The target is a Toprim domain-containing protein.

Target sequence: MDNELAHGLLVAGEGIETVLSLRCVMPAMPMVAALSAGHLATLLLPEGLRRLYIARDADVAGDRAVASLTGRAIAAGIEAITLSPRLGDFNDDLREFGLAELRANLRVQLAPEDAVRFMVPG

Starting minibinder sequence: QEKKLTEEDKKELEKLAEEIYNEFERDGYSPGGLDSYFPFIFGLNGEDFYKKIKDEEKKKKLIELINKAWRSAQ

The predicted pose of the binder on its target:
């Protein structure tokens, strides 16, 4: 990757629909869709990463992948913050509750400076 | 909010990503870190990655699947 991460940030999620749903709220935030729980658990952590947001799926495989990736991030000196949907995933949240509710739920889970910098206004 | 990706769509997406990655590796481009997820990295200079996909048919199919996923996120 030849691009700099904005402020050392990355959002990692399993499903592309989940990641694209979060992208509706934070279009400038760097994000990656791992495509499977296994790939999320083994995600290669890029140089310069300071804070990793992990968009979890609300299932057993998702919880295990998040635990594994979180442990790896912490061991590498990277702050790990889990982003939790209200339903099964953030695409479910967007489809059921709409963009304004997704934004509100996400805002309280981000570090304040990241919310100010990356979230689109309501 | 019409259609989510089907399980078959997801399998095809993973296959296309793997094929594109293998093409890059064969051509001497060795992606590391985020480059391994190249078509699914957002908020970075992603347009340059799409320009590196030489197989136009694979590129078109990838874009179709991403647009379908995007429609489910509307």
């Amino acid at each position: 990757m030849d691009n700099e991460l904005a402020h050392g940030l990355l959002v990692a999620g399993e499903g592309i629909e989940t990641v694209l749903s979060l992208r509706c709220v934070m279009p400038a935030m760097p994000m990656v869709a791992a495509l499977s729980a296994g790939h999320l658990a083994t995600l290669l952590l890029p140089e310069g990463l300071r804070r990793l947001y992990i968009a979890r799926d609300a299932d057993v495989a998702g919880d295990r992948a998040v635990a594994s990736l979180t442990g790896r991030a912490i061991a590498a000196g990277i702050e790990a913050i889990t982003l939790s949907p209200r339903l099964g995933d953030f695409n479910d949240d967007l489809r059921e509750f709409g963009l304004a509710e997704l934004r509100a739920n996400l805002r309280v889970q981000l570090a304040p400076e990241d919310a100010v910098r990356f979230m689109v206004p309501g | 909010q019409e259609k989510k990706l089907t399980e078959e769509d997801k399998k095809e997406l993973e296959k296309l990503a793997e094929e594109i990655y293998n093409e890059f590796e064969r051509d001497g481009y060795s992606p590391g870190g985020l480059d391994s997820y190249f078509p699914f990295i957002f908020g970075l200079n992603g347009e340059d990655f799409y320009k590196k996909i030489k197989d136009e048919e694979k590129k078109k199919k990838l874009i179709e699947l991403i647009n379908k996923a995007w429609r489910s996120a509307q």

Every structure and binding outcome here is a computational prediction, not a measurement.

## Variant 1

Problem: True or false: binder substitution P39I changes the starting design's predicted binding very little.

Solution: False; predicted binding improves. The binder's loop proline has no steady partner, whereas isoleucine rests against target L35. This hydrophobic contact may explain the gain, though binder A73 loses touch with target S21. The variant becomes the current lead.

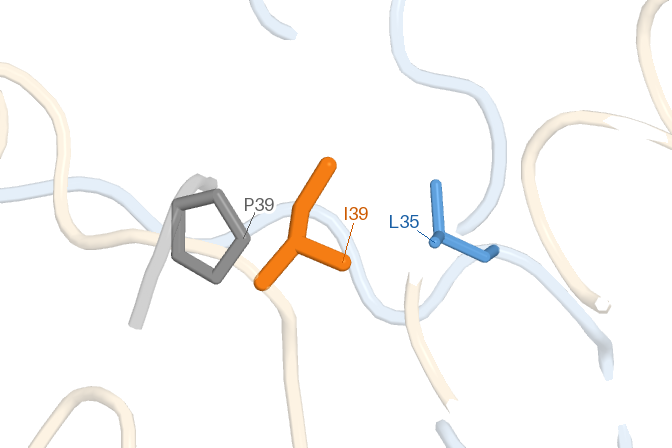
P39I beside target L35, with the old side chain gray, the new one orange and target residues blue. Dashes in these pictures mark polar contacts in a single prediction; a bond that most other predictions lack is treated as absent in the text.

## Variant 2

Problem: Is my colleague right that E18L with S72Q is predicted to bind more poorly than the current lead?

Solution: Yes, far more poorly. Binder E18 only grazes target H39, but binder S72, in helix 3, hydrogen-bonds to target E17, N91 and R95. Glutamine may be too long for that polar site, although the variant has no reliable pose to show this.

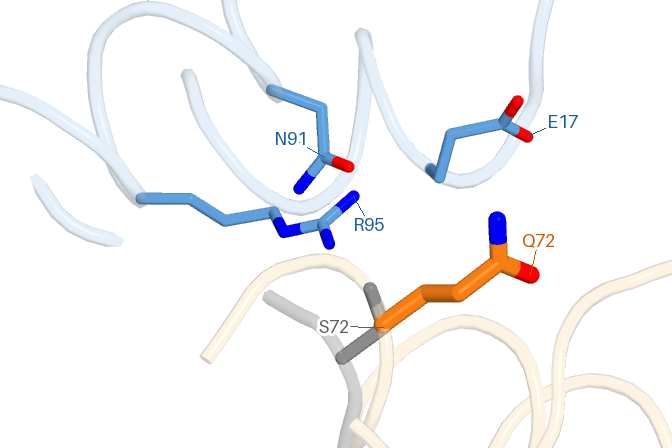
S72Q with target E17, N91 and R95.

## Variant 3

Problem: Suppose someone swaps in L5F, F38H and E57K. Is that a predicted upgrade?

Solution: No, a downgrade. In the current lead, binder L5 contacts target E17, binder E57 has no steady partner, and binder loop residue F38 lies against target V32, A34, H39 and L43. Histidine may be too polar for that largely hydrophobic patch, but the variant cannot be placed confidently and no substitution is isolated.

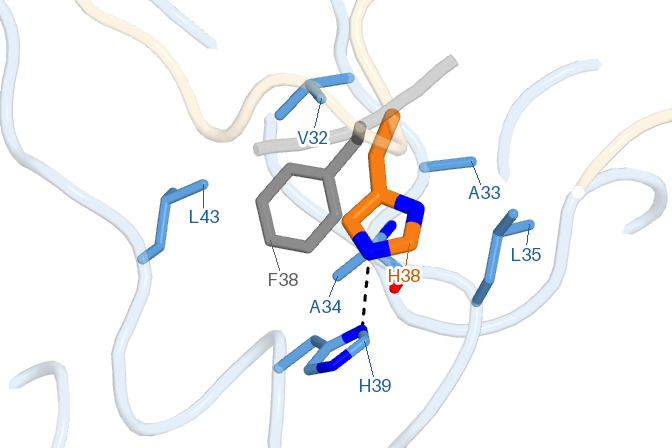
F38H with target V32, A34, H39 and L43.

## Variant 4

Problem: What happens to predicted binding if I introduce L5H, I41Y and F42Y?

Solution: It decreases sharply. Beforehand, binder L5 contacts target E17 and binder I41 skims target M31, while binder F42 meets target L20 and R23 and pairs backbones with M31. Adding polar groups to these hydrophobic loop positions may be costly, but the new contacts are too uncertain to tell.

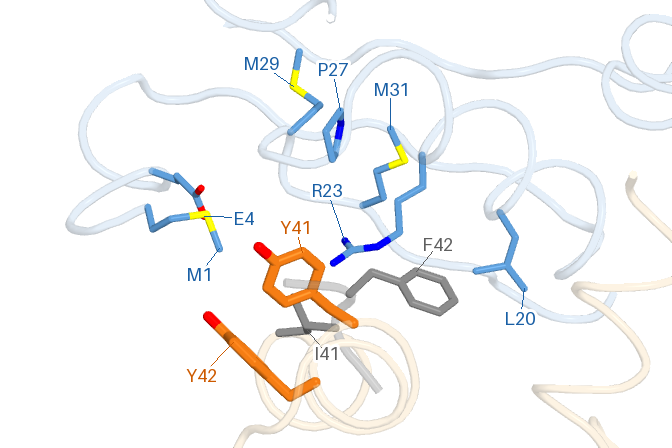
F42Y and I41Y, laid onto the earlier design's pose, near target L20, R23 and M31.

## Variant 5

Problem: Which direction does predicted affinity move with I41P, L44P and A73V?

Solution: Upward. In helix 3, binder A73 touches only target L20, while valine also reaches S21, C24 and L94, plausibly filling the site better. Binder position 44 trades target E4 and L5 for A28, and position 41 stays peripheral. Binder S36 gains contact with target L43 and a hydrogen bond to the target L44 backbone, though binder S72 loses its bond to target E17. The prolines may help shape the loop, so credit cannot be divided. All three substitutions join the current lead.

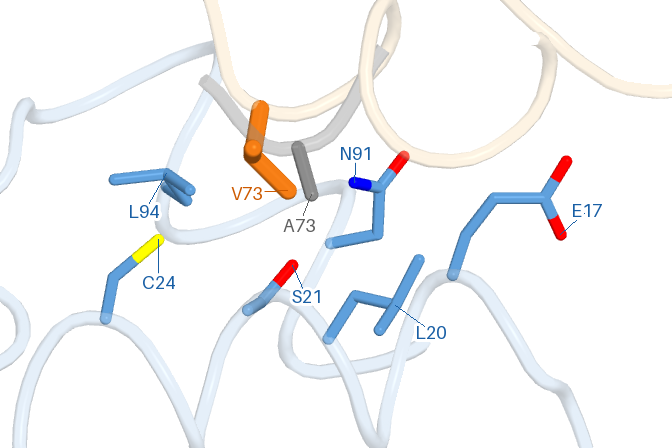
A73V with target L20, S21, C24 and L94.

## Variant 6

Problem: Say whether E2P with F40I raises predicted binding.

Solution: It does. Binder position 2, previously unengaged, gains a backbone hydrogen bond to target R95, and binder K4 settles against that arginine despite their like charges. Binder I40 keeps phenylalanine's backbone pairing with target A33 and its contact with L35. Proline may steady the N-terminus, or branched isoleucine may suit an extended backbone. Both are carried forward.

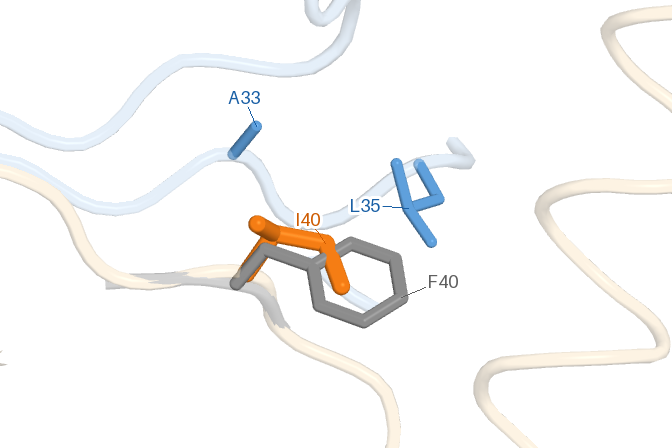
F40I with target A33 and L35.

## Variant 7

Problem: True or false: compared with the current lead, G33S changes predicted binding very little.

Solution: True. The binder's loop glycine grazes target P46, and serine only brushes target N3, L5 and P46. The position seems too peripheral for a small side chain to matter, and the current lead stands.

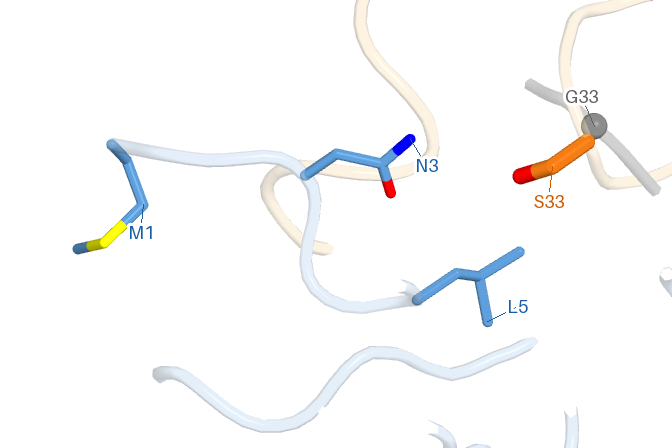
G33S near target M1, N3 and L5.

## Variant 8

Problem: A colleague expects L34V, I39Y and I40F to weaken modelled binding. Do you agree?

Solution: Yes, it weakens. Shortening binder L34 loses target P46, and binder Y39 gives up isoleucine's hold on target V32 and A34. Binder F40 meets target R23 instead of A33 and L35. Since phenylalanine makes those lost contacts in earlier designs, the combination probably unseats the loop.

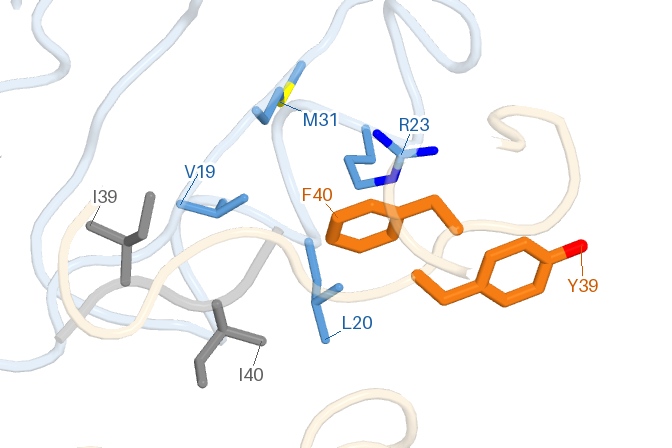
I39Y and I40F, with the old binder laid onto the new pose, near target V19, L20, R23 and M31.

## Variant 9

Problem: Would swapping in E7K and E14K be an upgrade for predicted binding?

Solution: No, more of a wash. In binder helix 1, position 7 has no steady contact with either charge, and position 14 only skims the target around L35. Binder K10 gains a salt bridge to target E17, without evident benefit. Neither substitution is kept.

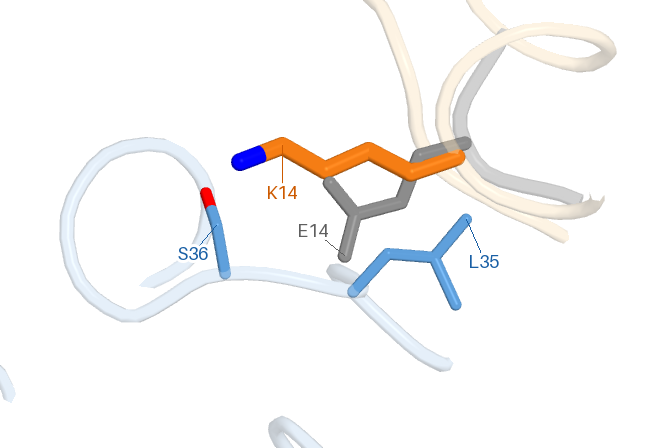
E14K near target L35 and S36.

## Variant 10

Problem: If I introduce Y37Q and F42L, what happens to predicted binding?

Solution: It stays put. Binder Y37 grazes target H39, whereas glutamine lies against target L43 and L44 and hydrogen-bonds to the latter's backbone. Binder L42 keeps phenylalanine's contacts with target I16, V19 and L20 and its backbone pairing with M31, suggesting that this patch needs no aromatic ring. The added contacts bring no clear gain, and the current lead stands.

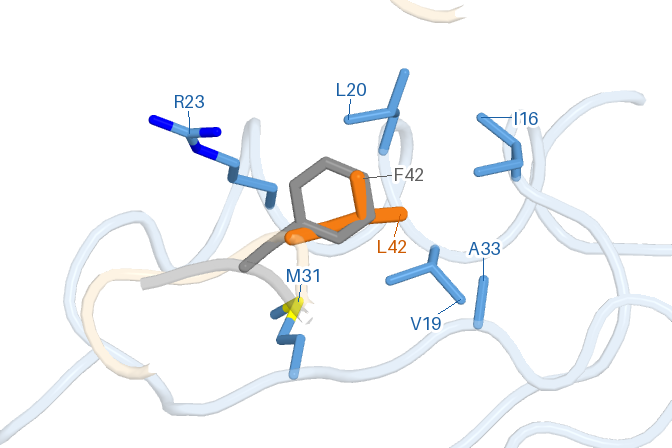
F42L with target I16, V19, L20 and M31.

## Variant 11

Problem: Which way does computed affinity move with G33S and F42L?

Solution: Nowhere; it holds about level. Binder S33 remains at the fringe. Leucine again covers the hydrophobic patch under binder position 42, exchanging packing against target R23 for a backbone hydrogen bond to it. The trade appears even, and neither substitution is adopted.

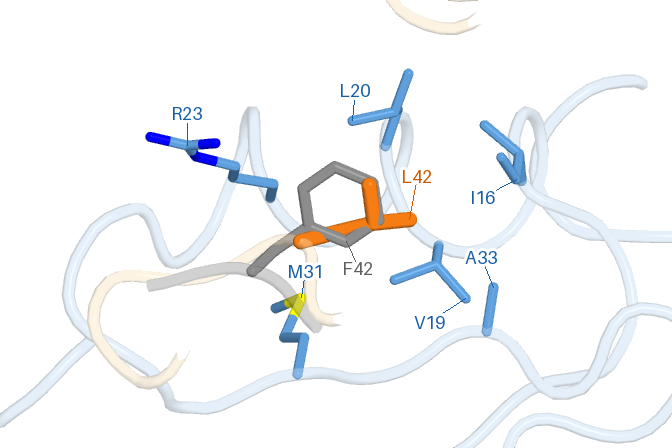
F42L with target I16, V19, L20 and R23.

## Variant 12

Problem: Say whether I39P, P41I and V73M together raise predicted binding.

Solution: They don't; they lower it. The pose shifts, and binder P39 loses isoleucine's contacts with target V32 and A34, consistent with variant 1. Binder position 41 stays marginal. Binder M73 keeps target L20 and L94 but trades S21 and C24 for E17, so its longer side chain may also fit less well.

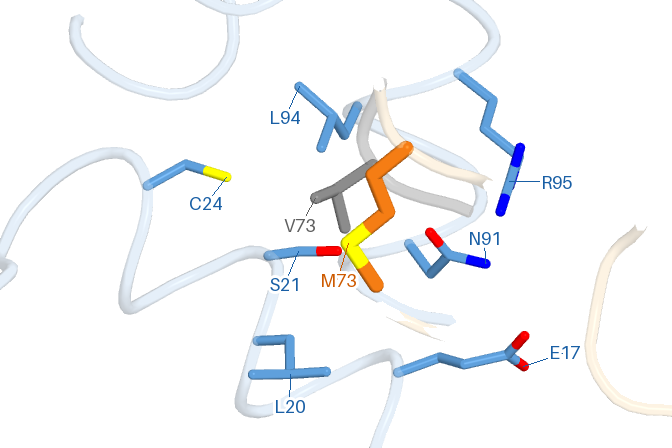
V73M with target E17, L20, S21, C24 and L94.

## Variant 13

Problem: True or false: N45M with S72K makes little difference to predicted binding.

Solution: False; it deteriorates greatly. Binder S72 touches target E17 and hydrogen-bonds to N91 and R95, while lysine holds none of them, perhaps because it is long and positive beside an arginine. Binder M45 keeps target P30 but loses target L5. The binder's N-terminus also rearranges, with K4 leaving target R95.

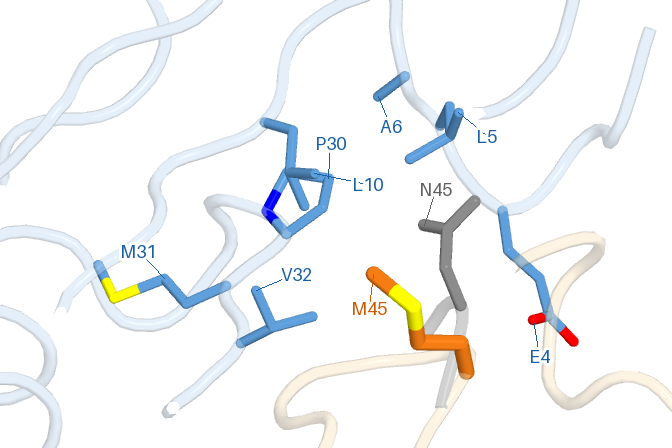
N45M near target E4, L5 and P30.

## Variant 14

Problem: Is it true, as my colleague thinks, that S36Y, I40F and V73M give poorer predicted binding than the current lead?

Solution: Yes, much poorer. Binder Y36 loses serine's contact with target L43 and its bond to the target L44 backbone, possibly through bulk. The pose shifts, binder F40 has no steady partner, and binder M73 loses target S21, C24 and L94. Both the loop and helix 3 are disturbed, so no single substitution can be blamed.

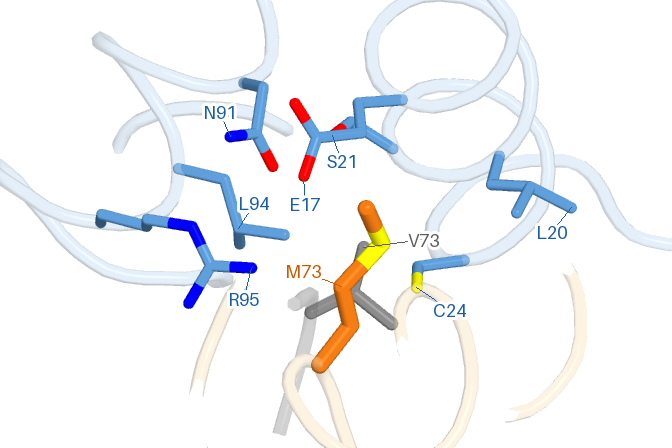
V73M near target E17, L20, C24 and L94.

## Variant 15

Problem: Suppose N45Q and G46H go in. Is that a predicted upgrade?

Solution: No, roughly a tie. Binder position 45 exchanges target L5 and P30 for D2, and binder position 46, in helix 2, stays unengaged. This edge of the interface seems tolerant, and the current lead is unchanged.

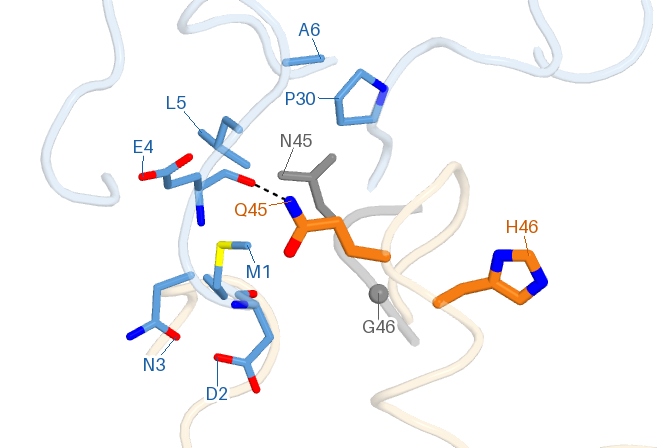
N45Q and G46H near target D2, L5 and P30.

## Variant 16

Problem: What happens to modelled binding when I introduce K4Y, P31W and S72Q?

Solution: It decreases. Binder Y4 cannot keep lysine's salt bridge with target D92, and binder Q72 loses serine's hydrogen bonds to target N91 and R95. Binder L5 also lets go of target E17. Binder W31 finds target N3 where proline has no partner, apparently too little to offset these polar losses.

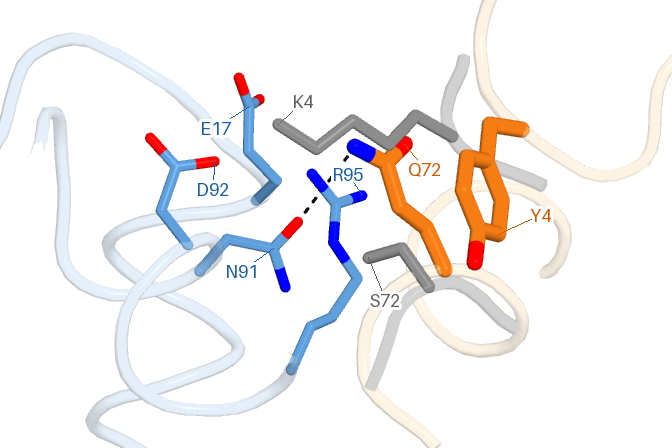
K4Y and S72Q with target E17, N91, D92 and R95.

## Variant 17

Problem: In which direction do L13I and F42L move predicted affinity?

Solution: Upward. Binder I13, in helix 1, touches target I16 and L35 just as leucine does, and binder L42 behaves as before. Nearby, binder L5 gains target I16 and binder E14 gains target L35, though binder V73 loses target L94. Since the other F42L variants are neutral, L13I may help seat helix 1, but it is never tested alone. Both substitutions are kept.

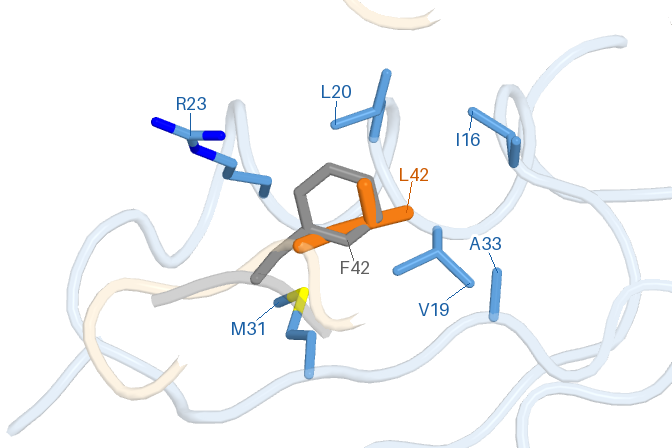
F42L with target I16, V19, L20, R23 and M31.

## What the target wants

Variant 17 is the best design overall, with predicted binding far better than the start. It carries E2P, L13I, P39I, F40I, I41P, F42L, L44P and A73V.

Final sequence: QPKKLTEEDKKEIEKLAEEIYNEFERDGYSPGGLDSYFIIPLGPNGEDFYKKIKDEEKKKKLIELINKAWRSVQ

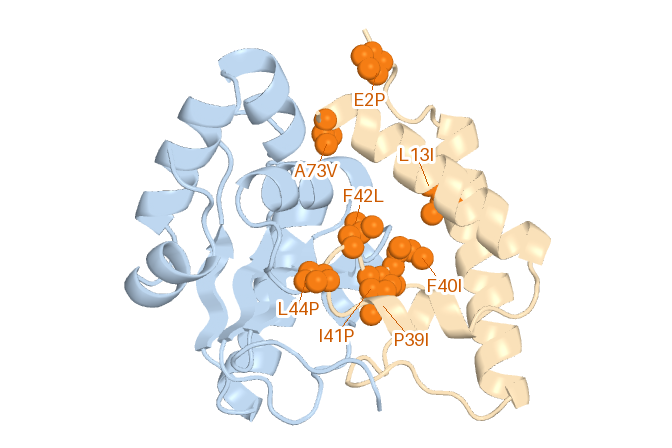
The final complex, with the target pale blue, the binder pale orange and side chains that differ from the start as orange spheres.

The predictions favor a binder loop that pairs backbones with target M31 and A33 while covering the surrounding hydrophobic surface. Binder I39, the only improvement tested alone, ends up against target V32, A34 and L43. Binder I40 meets target L35, and either leucine or phenylalanine at binder position 42 covers target I16, V19 and L20. The favored loop also keeps a small hydrogen-bonding S36, hydrophobic L34 and F38, and prolines at 41 and 44.

Outside the loop, the predictions favor binder I13 against target I16 and L35, and binder W70 and a compact V73 against target L20 and C24. Near target E17 and R95, they favor keeping binder K4, L5 and a small, polar S72.

They disfavor proline at binder position 39. Long side chains at 72, methionine at 73, tyrosine at 4, 36, 39 or 42, and histidine at 38 also appear only in poorer variants, though always alongside other substitutions. The changes tried at binder positions 7, 14, 33, 37 and 46 make little predicted difference.